Mutations in a minibinder against a Burkholderia Hsp90 ATPase activator homologue

The target was the Activator of Hsp90 ATPase homologue 1/2-like C-terminal domain-containing protein from Burkholderia.

Target sequence: MADPAYVYVTYIASTPERVFDALTNAELTKEYWCRHRNASPDWKPGSRWEHQDYDDPRTVDLVGDVIENDSPSRLVISWRFPTGSEDTRVTFAVEPFMDDAVRLTVKHENLVPDSDMDRGIRMGWPVVLSSLKTLLETGRPLAMTARRWHGDVEKK

Starting binder sequence: EEIILSDRYLEYKGQRFYVSREVVEALKRGDIEEAFAFFKSLFQYFMLKSIITRYLAKGRKIRIRR

Computed backbone of the complex, before any changes:
């Protein structure tokens, strides 16, 4: 079976350095990523990373390893449930586009089709990445990701 | 495989998903919509909502451990 991938592309009125910083800097991710952070000791290849509640780092939803870091252009990490065996890969490609924008490409690979990870990330990436774009362009994230997630938001 | 509900987590296919007390209590009452409202993580929300919704659509019940 072909190795399935998810690809999300967006264009952001910002700089590569600001976009890349927003992926790893806890003070930014807490703003647009539902008060969560991506934590790593140094973000160097071989180091671990975790997706943690910002206020309670023992609450970890996702884990992985840093595979590549070529700041500000490229970050590659593995991505799995903390107790699961499914190990997927995420590539963030950050490229200058024309004079006034950055093209951010998020590629998520090694997904088992219709797995819980596959379904979850296909819903989650558009929400969080749209909020990242809004934050960098306006100074404020989308309201629905500005605080810890609350399921009532979808009902409206 | 079954979804097993404990005091602090859901277990499904060998994976534990730690959730708040509010989520656990809502699930014990069968109040699925209220449980979904209490998830705090965006990715956990979409993953667990999908898991629970598809599981229940098959006519299965969440097993509650004491």
């Amino acid at each position: 079976m072909a190795d399935p991938a998810y690809v999300y592309v967006t264009y952001i009125a910002s700089t590569p350095e600001r976009v890349f910083d927003a992926l790893t800097n806890a003070e930014l991710t807490k703003e647009y990523w539902c008060r969560h952070r991506n934590a790593s000791p140094d973000w160097k290849p071989g180091s671990r990373w975790e997706h943690q509640d910002y206020d309670d780092p023992r609450t970890v939803d996702l884990v992985g390893d840093v595979i590549e870091n070529d700041s500000p252009s490229r970050l590659v990490i593995s991505w799995r449930f903390p107790t699961g065996s499914e190990d997927t890969r995420v590539t963030f490609a950050v490229e200058p586009f024309m004079d006034d924008a950055v093209r951010l490409t998020v590629k998520h690979e090694n997904l088992v089709p219709d797995s819980d990870m596959d379904r979850g990330i296909r819903m989650g990436w558009p929400v969080v990445l749209s909020s990242l774009k809004t934050l960098l362009e306006t100074g404020r994230p989308l309201a629905m990701t500005a605080r810890r997630w609350h399921g009532d938001v979808e009902k409206k | 495989e079954e979804i097993i509900l404990s005091d602090r987590y859901l277990e499904y296919k060998g994976q534990r998903f730690y959730v708040s007390r509010e989520v656990v209590e809502a699930l014990k009452r069968g109040d699925i919509e209220e449980a979904f409202a209490f998830f705090k993580s965006l990715f956990q929300y979409f993953m667990l909502k999908s898991i629970i919704t598809r599981y229940l659509a098959k006519g299965r019940k969440i097993r509650i451990r004491r």

All structures and effects on binding were computed from predictions of the interface, and none was measured.

The first variant, Y45A+F46A+K49R, had weaker predicted binding than the starting design. In the binder's third helix, Y45 had contacted target W149, G151 and E154, F46 had rested on target M123, G124 and V127, and K49 had formed a salt bridge with target E154. The variant could not be placed reliably. Removing the aromatic rings probably cost hydrophobic packing, although the mutations were not separated.

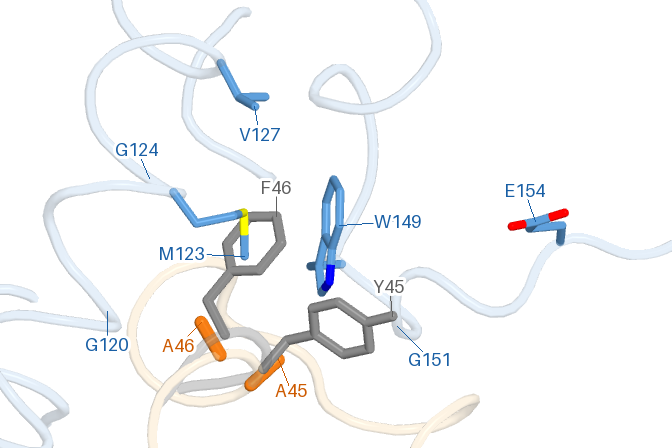
F46A and Y45A near target M123, V127, W149 and E154, with old side chains gray, new ones orange and target residues blue. These views use one predicted model apiece and draw its polar contacts as dashes; the discussion ignores those that don't recur across predictions.

Y45W also came out behind the starting design in the prediction. Tryptophan still lay against target W149 and G151 but lost tyrosine's hydrogen bond to target E154, while binder F43 traded target W33 and W79 for D61 and F81. The larger ring may have shifted the helix.

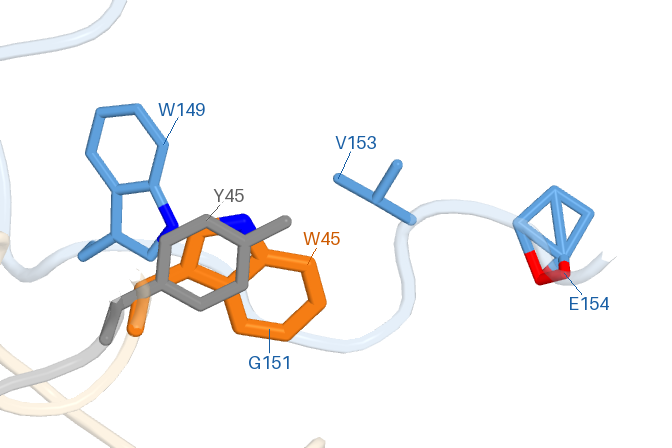
Y45W near target W149, G151 and E154.

With S41H, predicted affinity decreased sharply. The serine, in the loop before the binder's third helix, had touched target H36 and hydrogen-bonded to target D61. No dependable binding geometry emerged for histidine, suggesting that its ring was too large for this polar site.

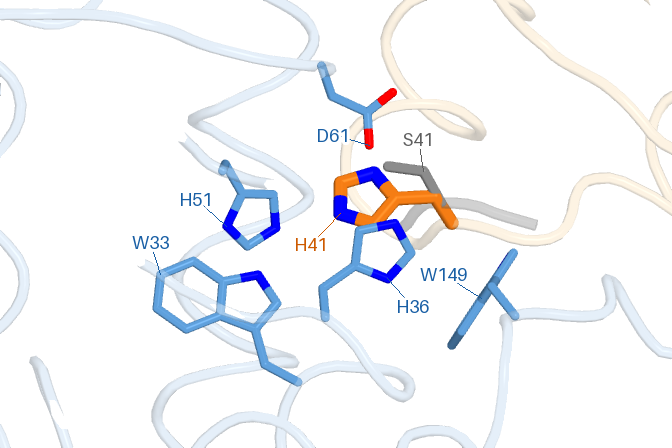
S41H near target H36, H51 and D61.

K40Y improved predicted binding and became the best design so far. Both residues at this loop position lay against target R148 and made a backbone hydrogen bond with target W149. Tyrosine may have helped by removing a positive charge beside the arginine, though no new contact appeared.

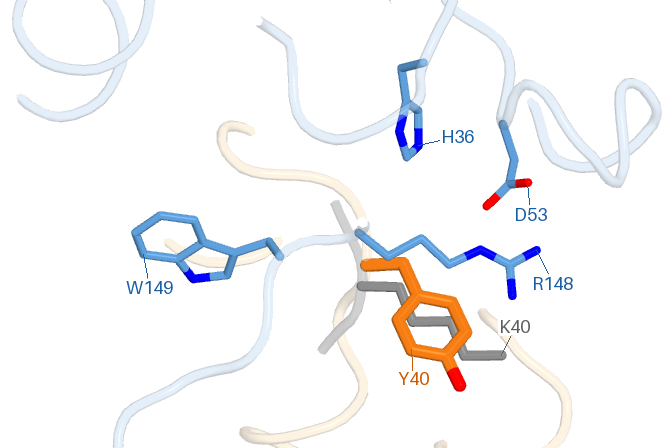
K40Y near target R148 and W149.

Predicted binding was much weaker for E34W+F43T+R54I, which had no reliable placement. Binder E34 had made no lasting target contact, but F43 had filled a hydrophobic pocket including target W33, L62, W79, I121 and W125, and R54 had formed a salt bridge with target D116. Underfilling the pocket was a plausible cause, but it was not tested alone.

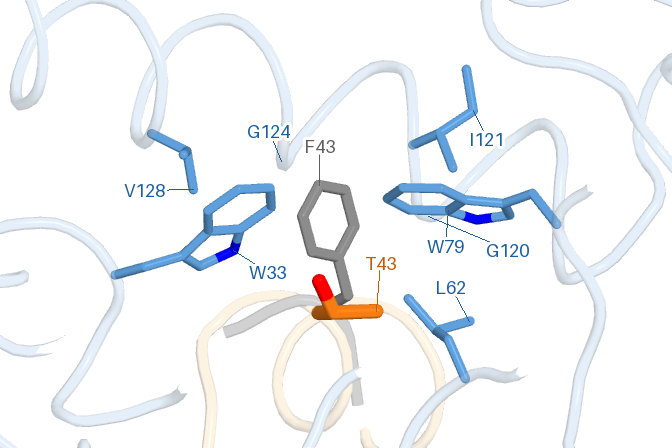
F43T near target W33, L62, W79 and I121.

F39M came out ahead in the prediction and joined K40Y in the best design so far. Both side chains at this loop position only grazed target W149, and binder Q15 gained a contact with target G84. These small differences did little to explain the gain.

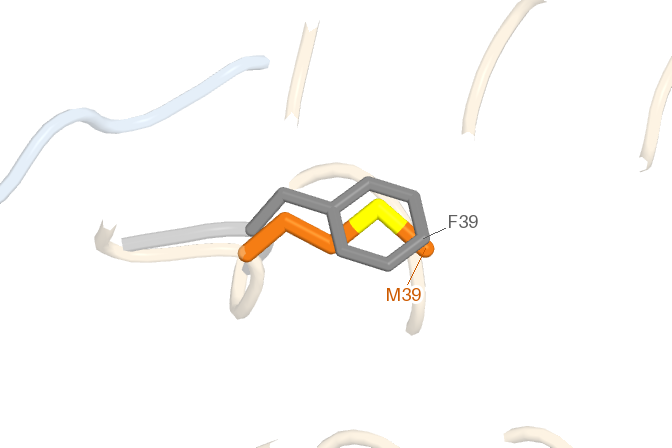
F39M, with no target residue close enough to be drawn.

A37K left predicted binding essentially unchanged and was not kept. The alanine, in the binder's second helix, had skimmed the target loop around H150. Lysine reached far enough to lie against that histidine, with no evident benefit.

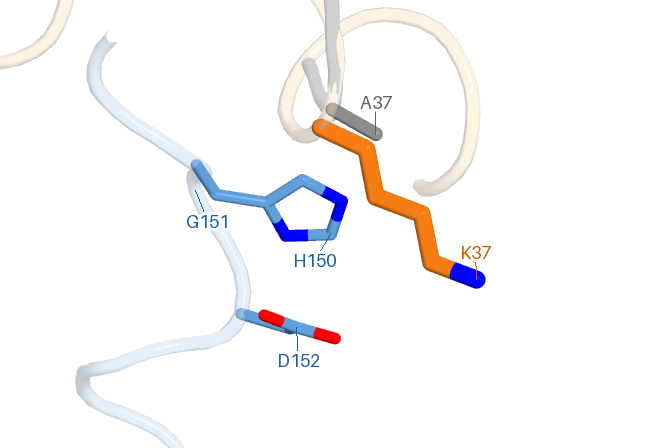
A37K near target H150, G151 and D152.

The reversion Y40K reduced predicted binding. Contacts with target R148 and W149 persisted, while binder L42 exchanged target V128 for C34. The result again favored tyrosine here, possibly because lysine brought a like charge close to the arginine.

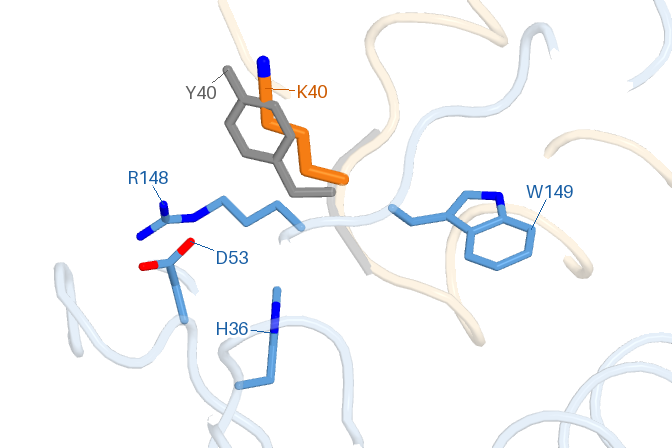
Y40K near target R148 and W149.

A37K+Y40K+M47L fell far behind the best design so far in the prediction. The lysines made the contacts seen for each alone. In the binder's third helix, M47 had touched target F81, M117 and G120, whereas leucine touched F81 and D116. Binder Q44 also lost its contact with target D61. The size of the drop could not be assigned to one mutation.

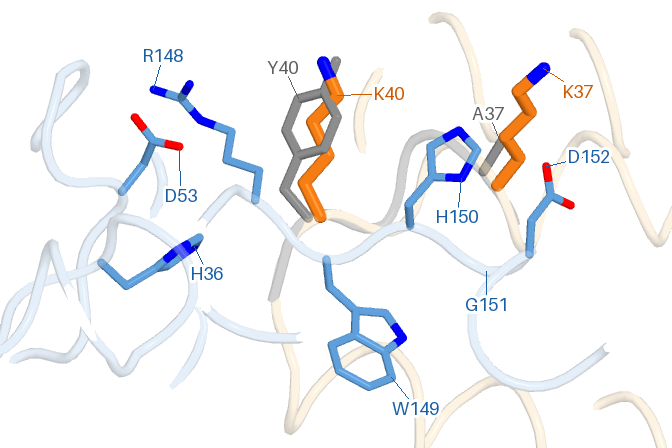
Y40K and A37K near target R148, W149 and H150.

R16H made no appreciable difference to predicted affinity and was not retained. In the binder's second strand, histidine preserved arginine's packing and backbone hydrogen bond with target T83. A bond through the backbone would be expected to tolerate a different side chain.

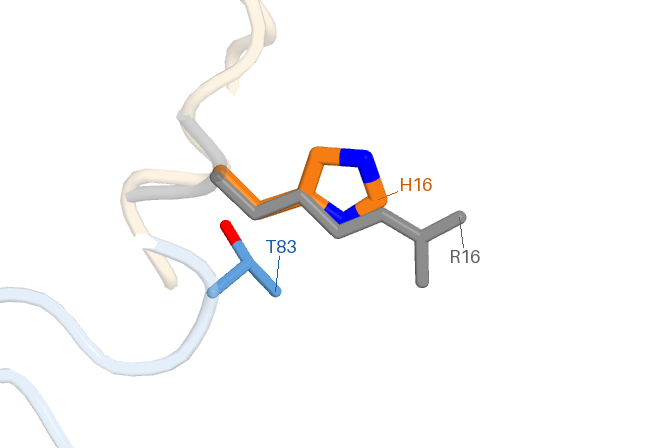
R16H near target T83.

For F36L+Y45K+I51L, predicted binding was greatly reduced, and the binder had no trustworthy position on the target. Binder F36 had only brushed target G151, Y45 had covered target W149 and G151, and I51 had touched target D116. Lysine was probably a poor substitute for a ring against the tryptophan, but either leucine could also have contributed.

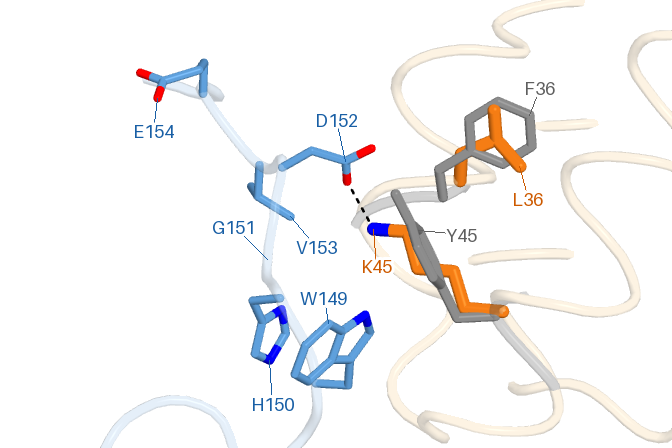
Y45K and F36L near target W149, H150 and G151.

Predicted affinity decreased with F36Q. Like phenylalanine, glutamine made only glancing contact near target G151, and binder Q15 lost its contact with target G84. Direct contacts offered little explanation, so the ring may have mattered for the packing of the binder's second helix.

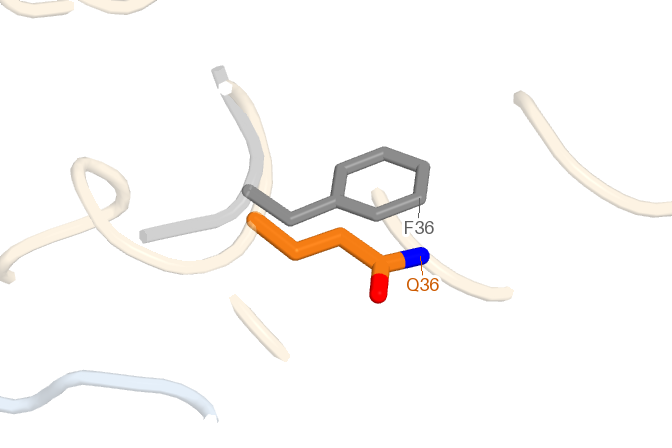
F36Q, with no target residue close enough to be drawn.

R8K+Q44L+M47Q gave weaker predicted binding. Binder R8, in a loop, had formed a salt bridge with target D56 and a hydrogen bond with target T59, and lysine kept neither. L44 still touched target D61, but Q47 held only target F81, losing M117 and G120. Both the lost polar bonds and the polar residue on a hydrophobic patch may have been costly.

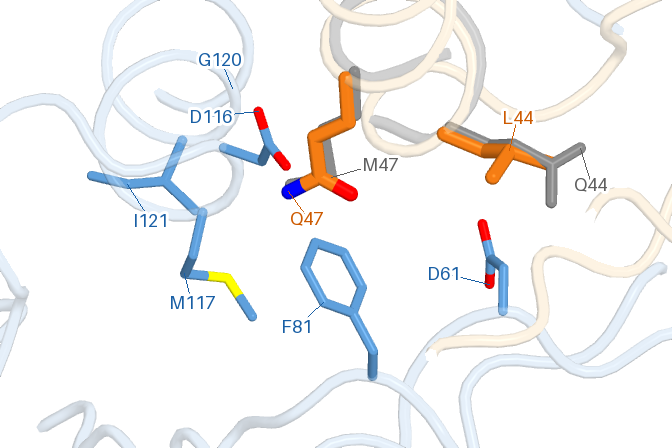
M47Q and Q44L near target D61, F81, M117 and G120.

Predicted binding was stronger with F38G+Y40K+M47L, which became the best design so far and retained F39M. Position 38, in the binder's second helix, had no lasting target contact before or after, and K40 kept the contacts of Y40. L47 lay against target F81, D116 and M117, while binder F46 gained target G120 and binder S50 gained a hydrogen bond to target D116. Y40K and M47L had fared poorly alongside A37K, so their effect appeared to depend on context. Glycine may have let the third helix settle differently, but F38G was not tested alone.

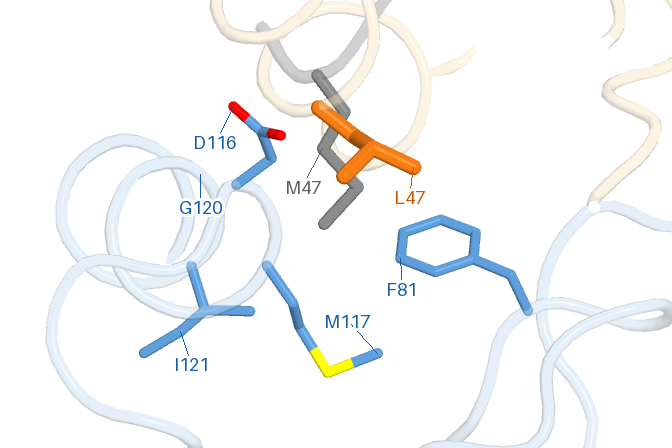
M47L near target F81, D116 and M117.

M39Y lowered predicted affinity steeply. The methionine had scarcely reached target W149 and H150, yet the tyrosine variant could not be positioned with confidence. Since methionine had also outperformed phenylalanine, this binder loop may have preferred a flexible side chain to a ring.

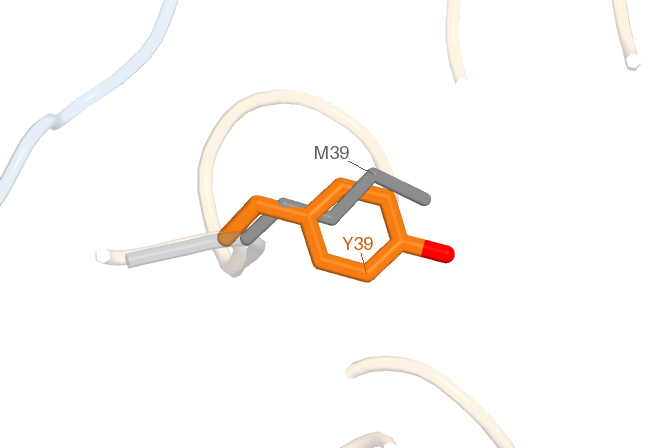
M39Y, with no target residue close enough to be drawn.

With S50A, predicted binding was much weaker. Removing the hydroxyl from this third-helix position abolished the hydrogen bond to target D116, and alanine merely grazed target R119. Hydrogen bonds from binder F36 to target G151 and from binder R54 to target D114 also disappeared, suggesting that the serine helped hold the wider interface in place.

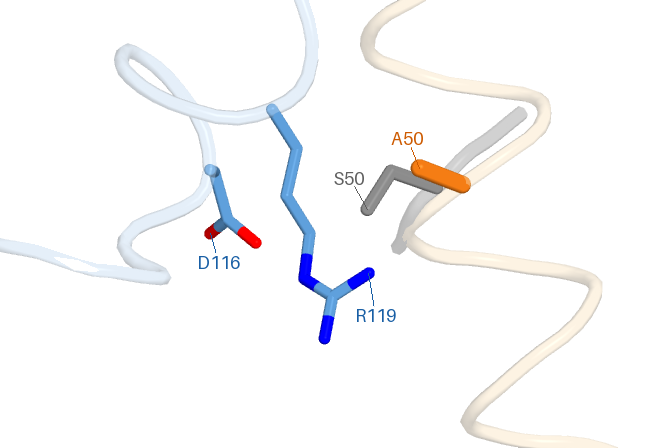
S50A near target D116 and R119.

S41N came out far behind in the prediction. Asparagine kept serine's hydrogen bond to target D61 and added one to target H36, but the bonds from binder S50 to target D116 and from binder F36 to target G151 were lost. As with histidine, the larger side chain probably fitted poorly, here gaining locally at the expense of other sites.

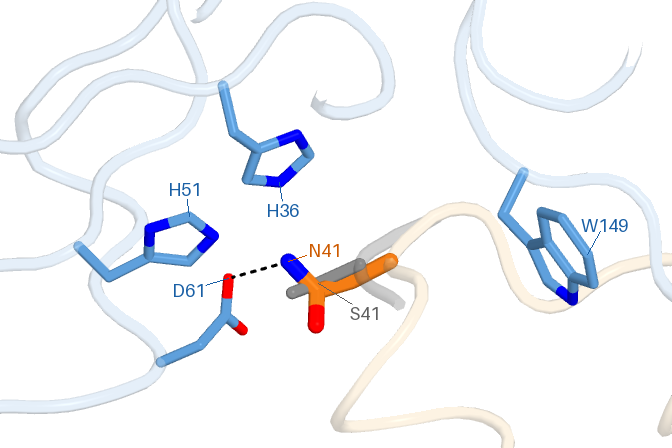
S41N near target H36 and D61.

F36W markedly reduced predicted binding. The backbone hydrogen bond that phenylalanine now made with target G151 was lost, as were the contacts of binder L42, F46 and S50 with target V128, G120 and D116, respectively. The bulkier ring may have displaced the binder. Together with F36Q, this suggested that both size and hydrophobicity mattered here.

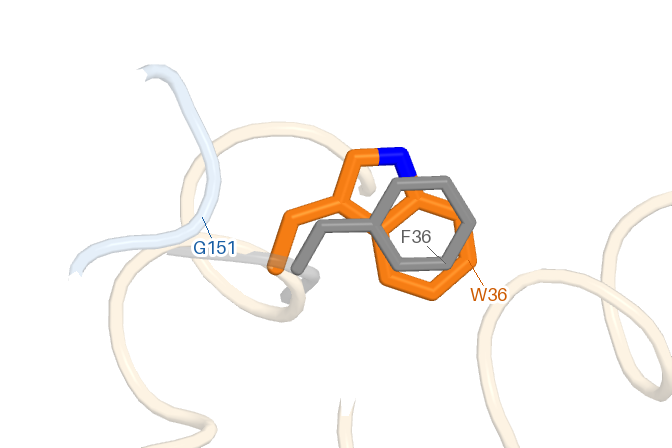
F36W near target G151.

The best design overall carried F38G+F39M+M47L, with position 40 returned to lysine. It came out far ahead of the starting design in the prediction, and its interface was modelled with confidence.

Final binder sequence: EEIILSDRYLEYKGQRFYVSREVVEALKRGDIEEAFAGMKSLFQYFLLKSIITRYLAKGRKIRIRR

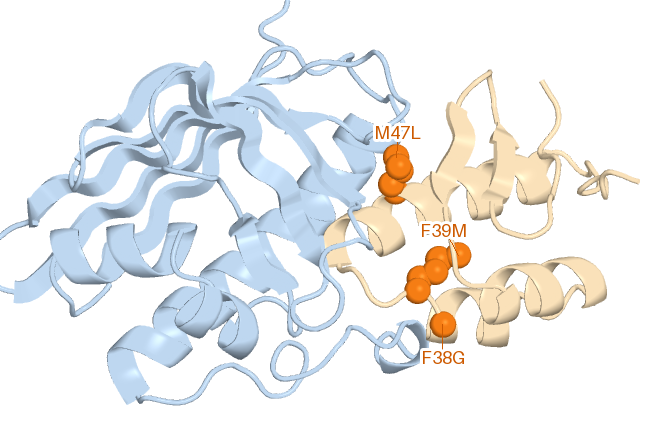
The whole final complex, with the target pale blue, the binder pale orange and side chains that differ from the start as orange spheres.

Overall, the predictions favored a binder helix presenting hydrophobic side chains to the target surface from M117 to V128 and the adjoining aromatic residues. Binder F43 filled the pocket at target W33, W79 and W125, flanked by binder L42 and F46, while L47 covered target F81 and M117. Tyrosine was preferred to tryptophan at binder position 45, against target W149. Around this core, the predictions favored small hydroxyl side chains, with binder S41 bonded to target D61 and binder S50 to target D116. Binder K49 and R54 supplied positive charges for target E154, D114 and D116, and the backbones of binder F36 and K40 bonded to target G151 and W149.

The predictions disfavored enlarging binder S41, removing the hydroxyl of S50, replacing F36 with glutamine or tryptophan, and placing a ring at position 39. Small or polar replacements at binder positions 43, 45, 46 and 47 also fared poorly, although only in combinations. Positions 36 and 39 were sensitive despite little side-chain contact with the target, and added contacts did not help when bonds elsewhere were lost.